A nanobody against the proteic killer suppression protein

The nanobody covers a mostly hydrophobic patch on the proteic killer suppression protein of Pseudoxanthomonas winnipegensis. The patch runs from a helix, through a loop and a short strand, to a glycine and proline in the next loop, offering nonpolar side chains and exposed backbone. All structures and binding outcomes here are computed predictions, with no experiment behind them.

Target sequence: MHITFADAQVRDLCEKSRAAKRHLGDDAAAILHSRLSDLSVAEGIEELPFVISMSGPEKGTIALQDGWLIECTFSSGEPGKPVKGVKIDRIRLHE

Starting nanobody: QVQLVETGGGLVQAGGSLRLSCAASGRTSSIKNMAWFRQAPGTEREFVALILSFGITFYADSVKGRFVISRDNDKNMAYLQMNSLKSEDTAIYYCGAARENIIGAGHRLELYDYWGQGTQVTVSS

Folding the sequences together gives this model.
């Protein structure tokens, strides 16, 4: 599916290994990039090799490690579409 | 705690239809996912269909286009309409429920908190 980002800070964490390691730690950063790789090749949510907790029809969270979470919004695309997308909204600690 | 009871199983000829029901009782407000799994003799329990509390559904490829999952949240019921049945659909069908709207991870059994006892579906050729 196509991946987008809510802002530049989120994009930097998702695209830059050093930024992710500095902010999240080595283990959570590695899992973040593994999740993003799986998202990029998947044709739908159901194909993902990890658990997604859905809080609404399009809203989900993906657990990382050390209490970190990805918050994301899934889109089905336009009517008659084959491609699904995901926006990475936030990477945060679980309360 | 939640209890799940499946009904509607039976013997049917190939090409026929059956409708399974799963009734939930107890602390049903905690239920989010409801799903159907099945187990044929000599196999592992496999995913059939799921429905989230929001009404989003997902099906195994082997049943897509033939089976329809639905639910009635007010009655705490889930249903599986099975059409165009084949002999390979013969199995014990289990209703499962989870306290979270979860998907992915190959539809692993450990993601479900509650299970029914199962109902037998037999498709004769």
């Amino acid at each position: 599916m196509h991946i987008t980002f809510a802002d530049a800070q989120v994009r930097d964490l998702c695209e830059k290994s050093r930024a992710a390691k500095r902010h999240l730690g080595d283990d959570a950063a590695a899992i973040l990039h593994s999740r993003l790789s799986d998202l990029s090749v998947a044709e739908g949510i159901e194909e993902l090799p990890f658990v997604i907790s859905m809080s609404g029809p399009e809203k989900g969270t993906i657990a990382l490690q050390d209490g970190w979470l990805i918050e994301c919004t899934f889109s089905s695309g336009e009517p008659g579409k084959p491609v699904k997308g995901v926006k990475i909204d936030r990477i945060r600690l679980h309360e | 705690q939640v209890q799940l009871v499946e009904t509607g199983g039976g013997l049917v000829q190939a090409g026929g239809s059956l409708r399974l029901s799963c009734a939930a009782s107890g602390r049903t407000s905690s239920i989010k996912n409801m799903a159907w799994f099945r187990q044929a003799p000599g196999t592992e329990r496999e995913f059939v269909a799921l429905i989230l509390s929001f009404g989003i559904t997902f099906y195994a490829d082997s049943v897509k286009g033939r089976f329809v999952i639905s639910r009635d949240n007010d009655k705490n019921m889930a249903y599986l309409q099975m059409n165009s049945l084949k002999s390979e659909d013969t199995a014990i069908y289990y209703c499962g429920a989870a306290r979270e709207n979860i998907i992915g991870a190959g539809h692993r059994l450990e993601l479900y908190d509650y299970w029914g006892q199962g109902t037998q579906v037999t498709v004769s050729s």

Residues are numbered sequentially along each chain, not by an antibody scheme. At the start, the binder's CDR3 loop makes backbone hydrogen bonds from N101 to target M54, from I103 to target I52, and from A105 to target L48 and F50. Its CDR2 loop rests against target E46, M54, G56 and P57. Every replacement is in the binder, and each mutant is built from and compared with the template, the best design so far.

Mutant 1. What happens with F to Y at position 54 and F to N at position 58? F54 lies against target M54, G56 and P57, and F58 against target E46.

Prediction: The pair is deleterious, and the template stays. The mutant has no reliable modelled placement, so contacts cannot say which replacement is responsible.

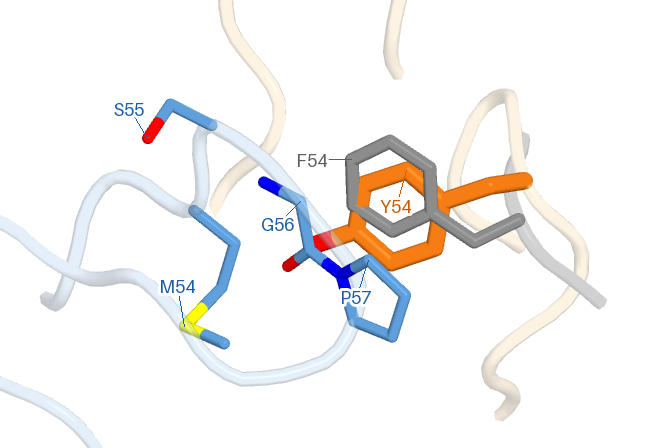
F to Y at position 54 beside target M54, G56 and P57, with the old side chain gray, the new one orange and target residues blue. Throughout, dashed lines are the polar contacts of just the one model drawn; the text follows the consensus of the predictions, so the two can differ.

Mutant 2. How does F to Y at position 54 fare with R to K at position 99 and I to L at position 102? F54 covers target M54, G56 and P57, R99 has no consistent contact, and I102 meets target V51 and S53.

Prediction: The modelled interaction gets weaker. All three replacements are conservative, and an uncertain pose leaves the loss unexplained.

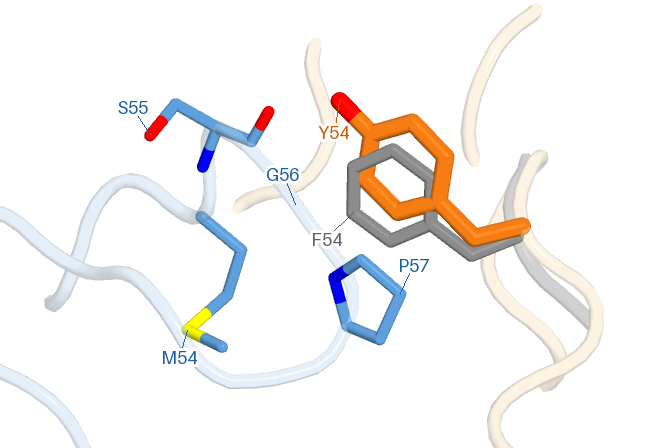
F to Y at position 54, near target M54 through P57.

Mutant 3. What if F to Y at position 54 comes with G to M at position 104 and H to K at position 107? F54 has the same partners, G104 grazes target I45, E46, L48 and F50, and H107 just reaches target E46.

Prediction: This set is deleterious, with no dependable pose. Methionine may crowd the space around the glycine, though its effect is not isolated.

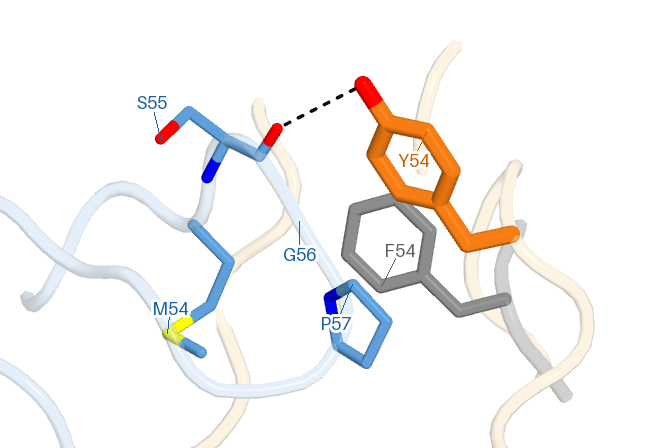
Target M54 through P57 around F to Y at position 54.

Mutant 4. What follows from N to K at position 101, A to Y at position 105 and R to Q at position 108? N101 bonds to target M54, and R108 brushes target V51. A105 bonds to target L48 and F50 while nestling against F50 and V51.

Prediction: Modelled binding weakens, and the placement is unclear. Tyrosine may be too large for the alanine's site, but the other replacements could also matter.

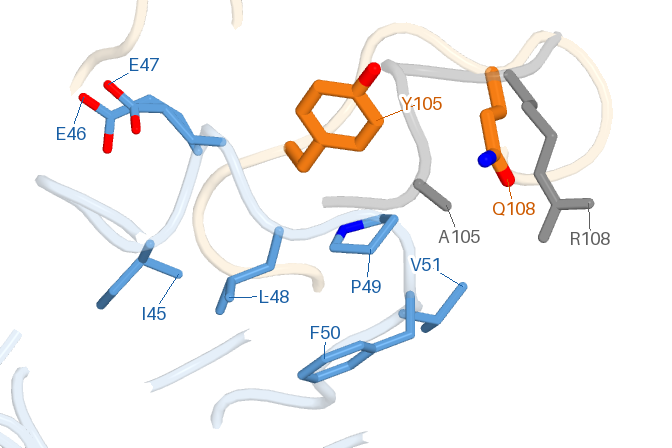
An overlay of A to Y at position 105 and R to Q at position 108, with target I45 through V51.

Mutant 5. What about just F to Y at position 54 and R to K at position 99? Only F54 has steady partners, target M54, G56 and P57.

Prediction: The pair is deleterious, again without a trustworthy pose. The starting design remains the template. Tyrosine has not been tested alone, so it cannot be assigned the blame.

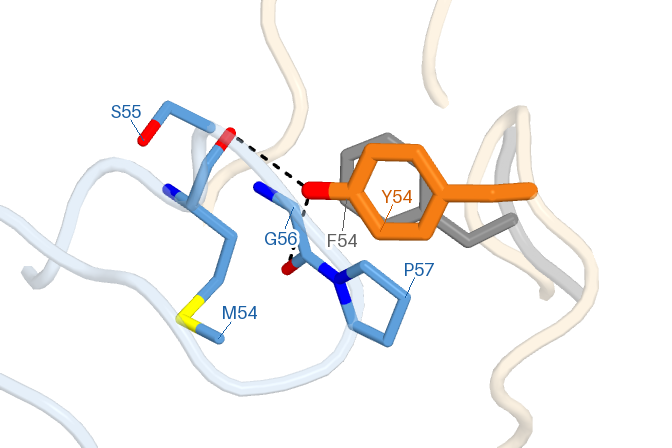
F to Y at position 54, with target M54, S55, G56 and P57.

Mutant 6. How do I to V at position 31 and I to L at position 102 play out? I31, in CDR1, has no regular contact, while I102 leans on target V51 and S53.

Prediction: The modelled interaction gets stronger, and this becomes the template. L102 keeps the same partners, and binder I103 now also packs against target I52. Moving the side chain's branch away from the backbone may help CDR3 settle along the strand, although V31 could contribute.

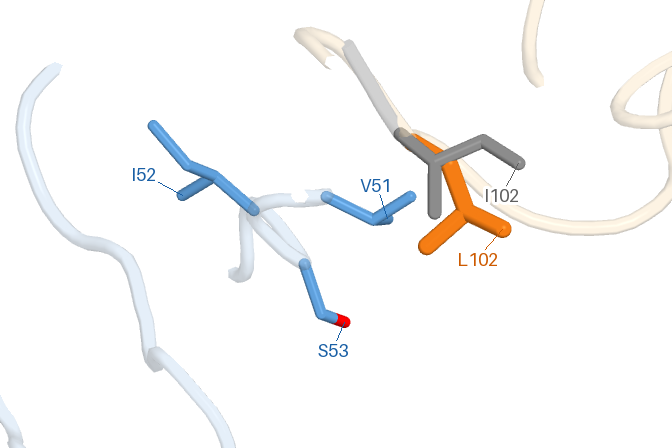
I to L at position 102, beside target V51, I52 and S53.

Mutant 7. What does G to V at position 106 do alone? The glycine only skims target L48.

Prediction: It is strongly beneficial and is carried forward. V106 itself makes no steady contact. Binder A105 gains packing with target P49 but loses its hydrogen bond to target L48, and binder L102 comes off target V51. Valine is less flexible than glycine, so the benefit may come from restricting the loop's shape.

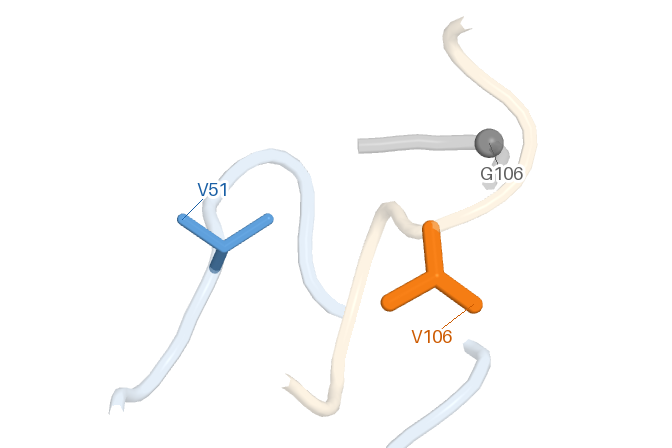
An overlay of G to V at position 106, with target V51.

Mutant 8. What comes of F to I at position 58 and L to M at position 111? In this template, F58 rests on target I45, and L111 lightly touches target V51.

Prediction: The combination is deleterious. M111 packs against target V51, but I58 only grazes target I45 and E46, and binder D61 ends up near target E46. Lost aromatic packing and repulsion between the negative charges may outweigh the methionine's contact.

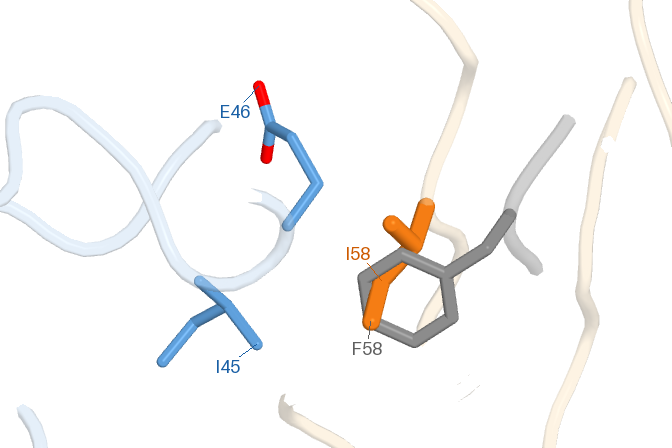
F to I at position 58, near target I45 and E46.

Mutant 9. And F to R at position 58 by itself? It replaces the ring lying on target I45 with a positive side chain.

Prediction: The modelled interaction gets weaker. R58 lies against target E46 instead. The opposite charges apparently do not make up for the ring's nonpolar contact in this template.

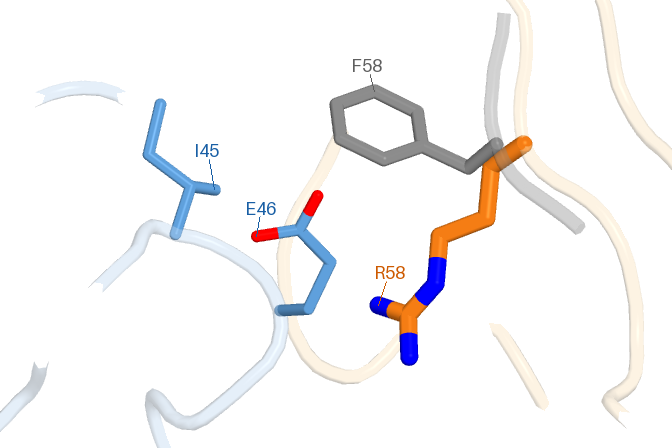
F to R at position 58, near target I45 and E46.

Mutant 10. What happens with L to Q at position 52, I to V at position 56 and L to M at position 102? The old residues contact target M54, P57 and S53, respectively.

Prediction: Modelled binding drops sharply, and no reliable pose emerges. Polar glutamine may suit the target methionine poorly, but the three effects cannot be separated.

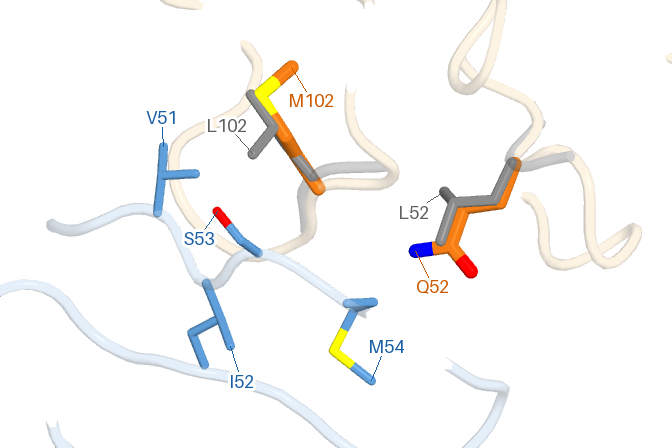
L to M at position 102 and L to Q at position 52, along target V51 through M54.

Mutant 11. How do F to R at position 54 and N to D at position 101 fare? F54 now spans target M54 through P57, while N101 packs against target M54 and bonds to its backbone.

Prediction: They are strongly deleterious. R54 bonds to the backbone of target G56 and touches G56 and P57, while D101 keeps only its backbone bond. Binder L52, I56 and F58 lose their packing with target M54, P57 and I45. The new charges may be poorly tolerated on this largely nonpolar surface.

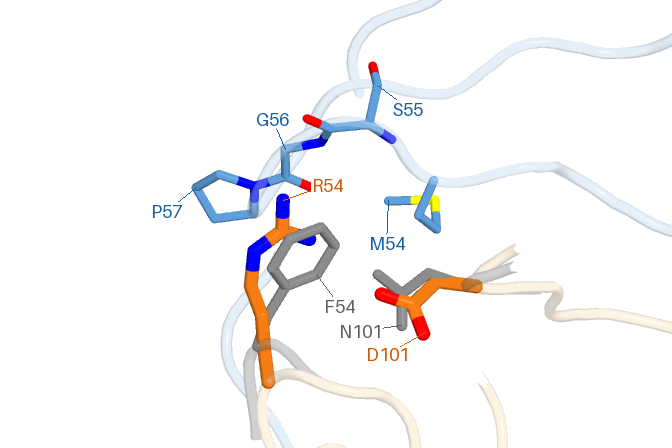
F to R at position 54 and N to D at position 101, with target M54 through P57.

Mutant 12. What about F to L at position 58, I to L at position 103 and G to P at position 104? F58 meets target I45. I103 sits against target I45, I52 and M54, bonding to the I52 backbone, and G104 skims target I45, L48 and F50.

Prediction: The modelled interaction gets much weaker, with an uncertain pose. Proline could distort the backbone that pairs with the target strand, though either leucine may share responsibility.

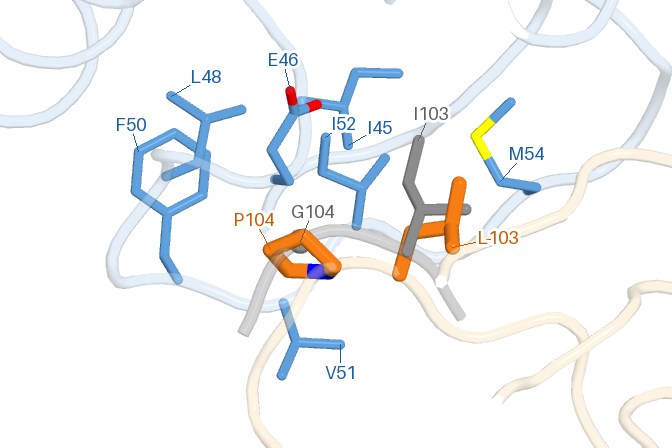
I to L at position 103 and G to P at position 104, near target I45, L48, F50, I52 and M54.

Mutant 13. What does G to V at position 104 do alone? The glycine makes only glancing contact with target I45, L48 and F50.

Prediction: This single replacement is strongly deleterious, and the binder cannot be placed with confidence. The site probably lacks room for a side chain, or needs a backbone conformation that glycine adopts most easily. Light contact does not make a residue dispensable.

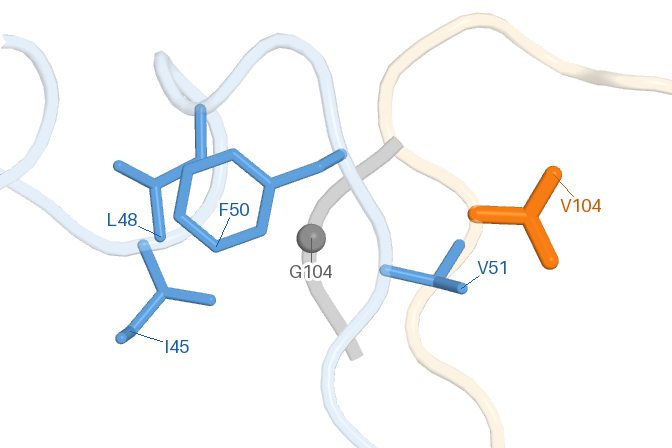
An overlay of G to V at position 104, with target I45, L48, F50 and V51.

Mutant 14. What follows from L to W at position 52 and I to S at position 103? Both old residues touch target M54, and I103 also engages target I45 and I52.

Prediction: Computed binding is far weaker, with no settled pose. Serine likely gives up the isoleucine's hydrophobic packing, and bulky tryptophan may add crowding.

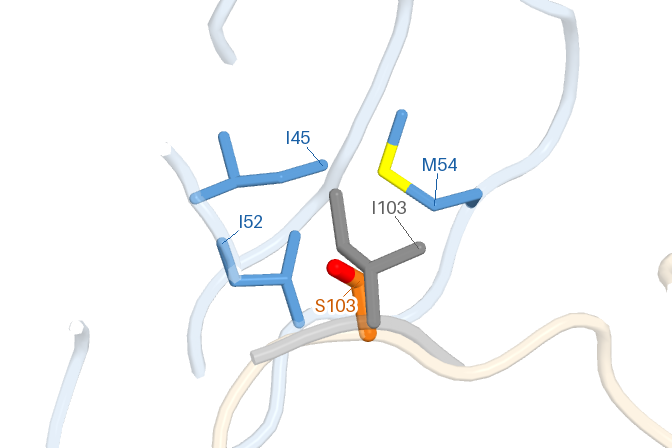
I to S at position 103, among target I45, I52 and M54.

Mutant 15. How do N to S at position 33, F to Y at position 54 and A to L at position 98 work out? F54 spans target M54 through P57, while N33 and A98 have no steady partners.

Prediction: The set is beneficial and becomes the template. Y54 hydrogen bonds to the backbone of target G56 and packs against G56 and P57. Binder I56 shifts from target P57 to P79, and binder L52 leaves target M54. The new bond may help, but earlier mutants with this tyrosine lose ground, so context probably matters. S33 and L98, still without steady contacts, or the previously retained replacements may help position it.

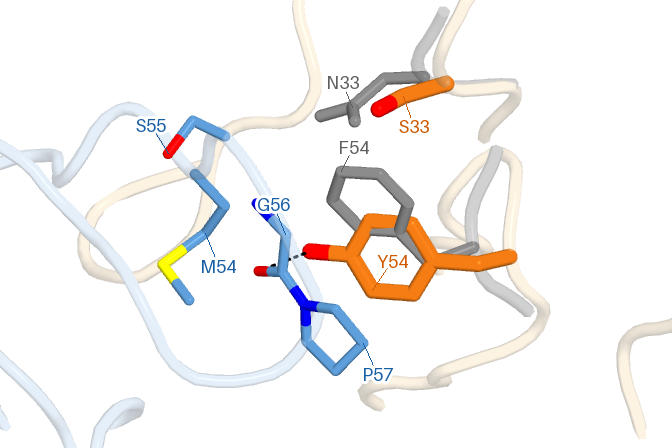
F to Y at position 54 and N to S at position 33, with target M54 through P57.

Mutant 16. What comes of I to G at position 56, T to P at position 57 and F to N at position 58? I56 rests on target P79, T57 brushes target G80, and F58 no longer has a consistent contact.

Prediction: The modelled interaction gets stronger, and all three are carried forward. None of the new residues steadily touches the target, so contacts do not explain the gain. The glycine and proline may favor a useful CDR2 shape.

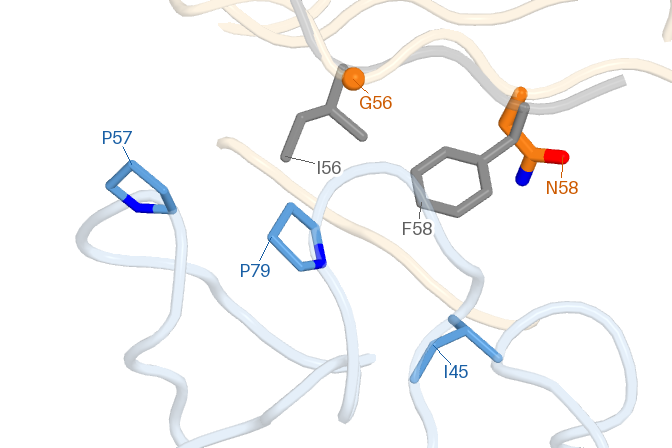
F to N at position 58 and I to G at position 56, with target I45, P57 and P79.

Mutant 17. What happens with Y to S at position 54, I to L at position 103 and A to V at position 105? Y54 engages target G56 and P57, I103 target I45, I52 and M54, and A105 target P49 and F50.

Prediction: Together they are strongly deleterious. S54 loses the hydrogen bond and scarcely reaches target P57. L103 keeps its backbone bond to target I52 but stops packing against it, while V105 preserves the alanine's contacts. The missing ring and the altered fit at position 103 are plausible causes.

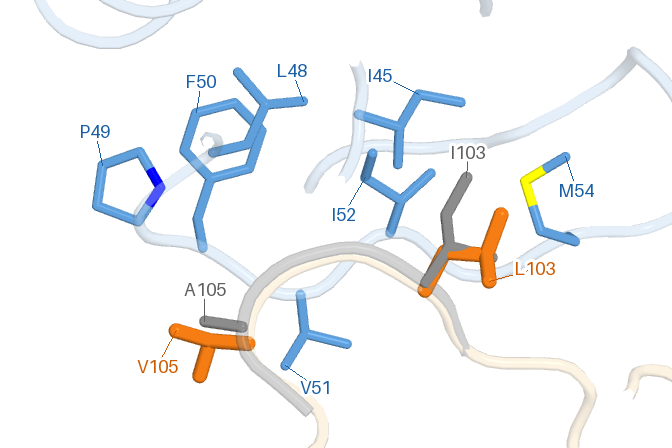
I to L at position 103 and A to V at position 105, near target I45, P49, F50, I52 and M54.

Mutant 18. How do Y to F at position 54, L to V at position 102 and G to I at position 104 fare? Y54 bonds to target G56 and covers P57, L102 lies on target S53, and G104 grazes target I45, L48 and F50.

Prediction: The modelled interaction gets much weaker, and the pose is unreliable. Isoleucine at position 104 is a likely contributor, given the effect of valine there alone. Losing the tyrosine hydroxyl or changing position 102 may add to it.

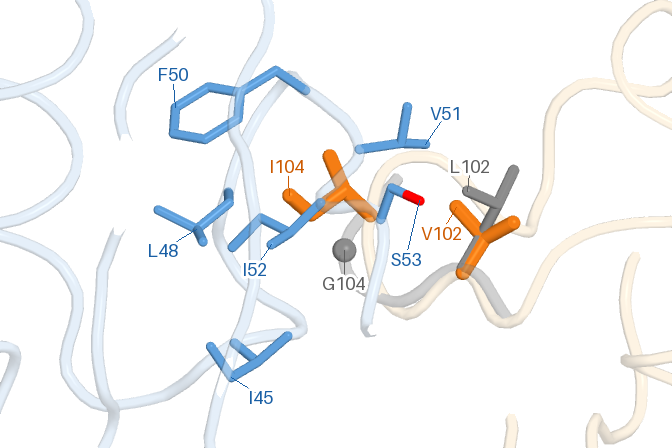
An overlay of G to I at position 104 and L to V at position 102, with target I45, L48 and F50 through S53.

The best design is mutant 16, which has a confidently modelled interface and is predicted to bind far better than the start. It accumulates the replacements of mutants 6, 7, 15 and 16, giving V31, S33, Y54, G56, P57, N58, L98, L102 and V106 in the binder.

Final nanobody: QVQLVETGGGLVQAGGSLRLSCAASGRTSSVKSMAWFRQAPGTEREFVALILSYGGPNYADSVKGRFVISRDNDKNMAYLQMNSLKSEDTAIYYCGALRENLIGAVHRLELYDYWGQGTQVTVSS

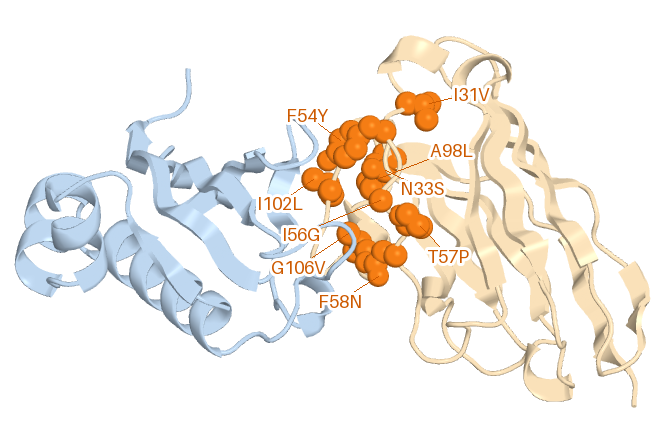
The whole final complex, with the target pale blue, the binder pale orange and side chains that differ from the start as orange spheres.

Against this target, the predictions favor a CDR3 that pairs with exposed backbone, with binder N101, I103 and A105 hydrogen bonding to target M54, I52 and F50. The preferred side chains are neutral asparagine at position 101, leucine at 102 over target S53, hydrophobic isoleucine at 103 among target I45, I52 and M54, and small alanine at 105 against target P49 and F50. Single replacements give the clearest support to glycine at 104 and valine at 106, both probably acting through the loop's fit. In CDR2, the predictions favor an aromatic ring at position 54 over target G56 and P57, with tyrosine adding a hydrogen bond in the final context.

They argue most directly against adding bulk at binder position 104. More tentatively, since these come in combinations, they disfavor charges at 54 and 101, serine at 54, serine or leucine at 103, and larger residues at 105. Position 58 appears to benefit from its ring while that ring lies on target I45, and to tolerate its removal once the contact is gone.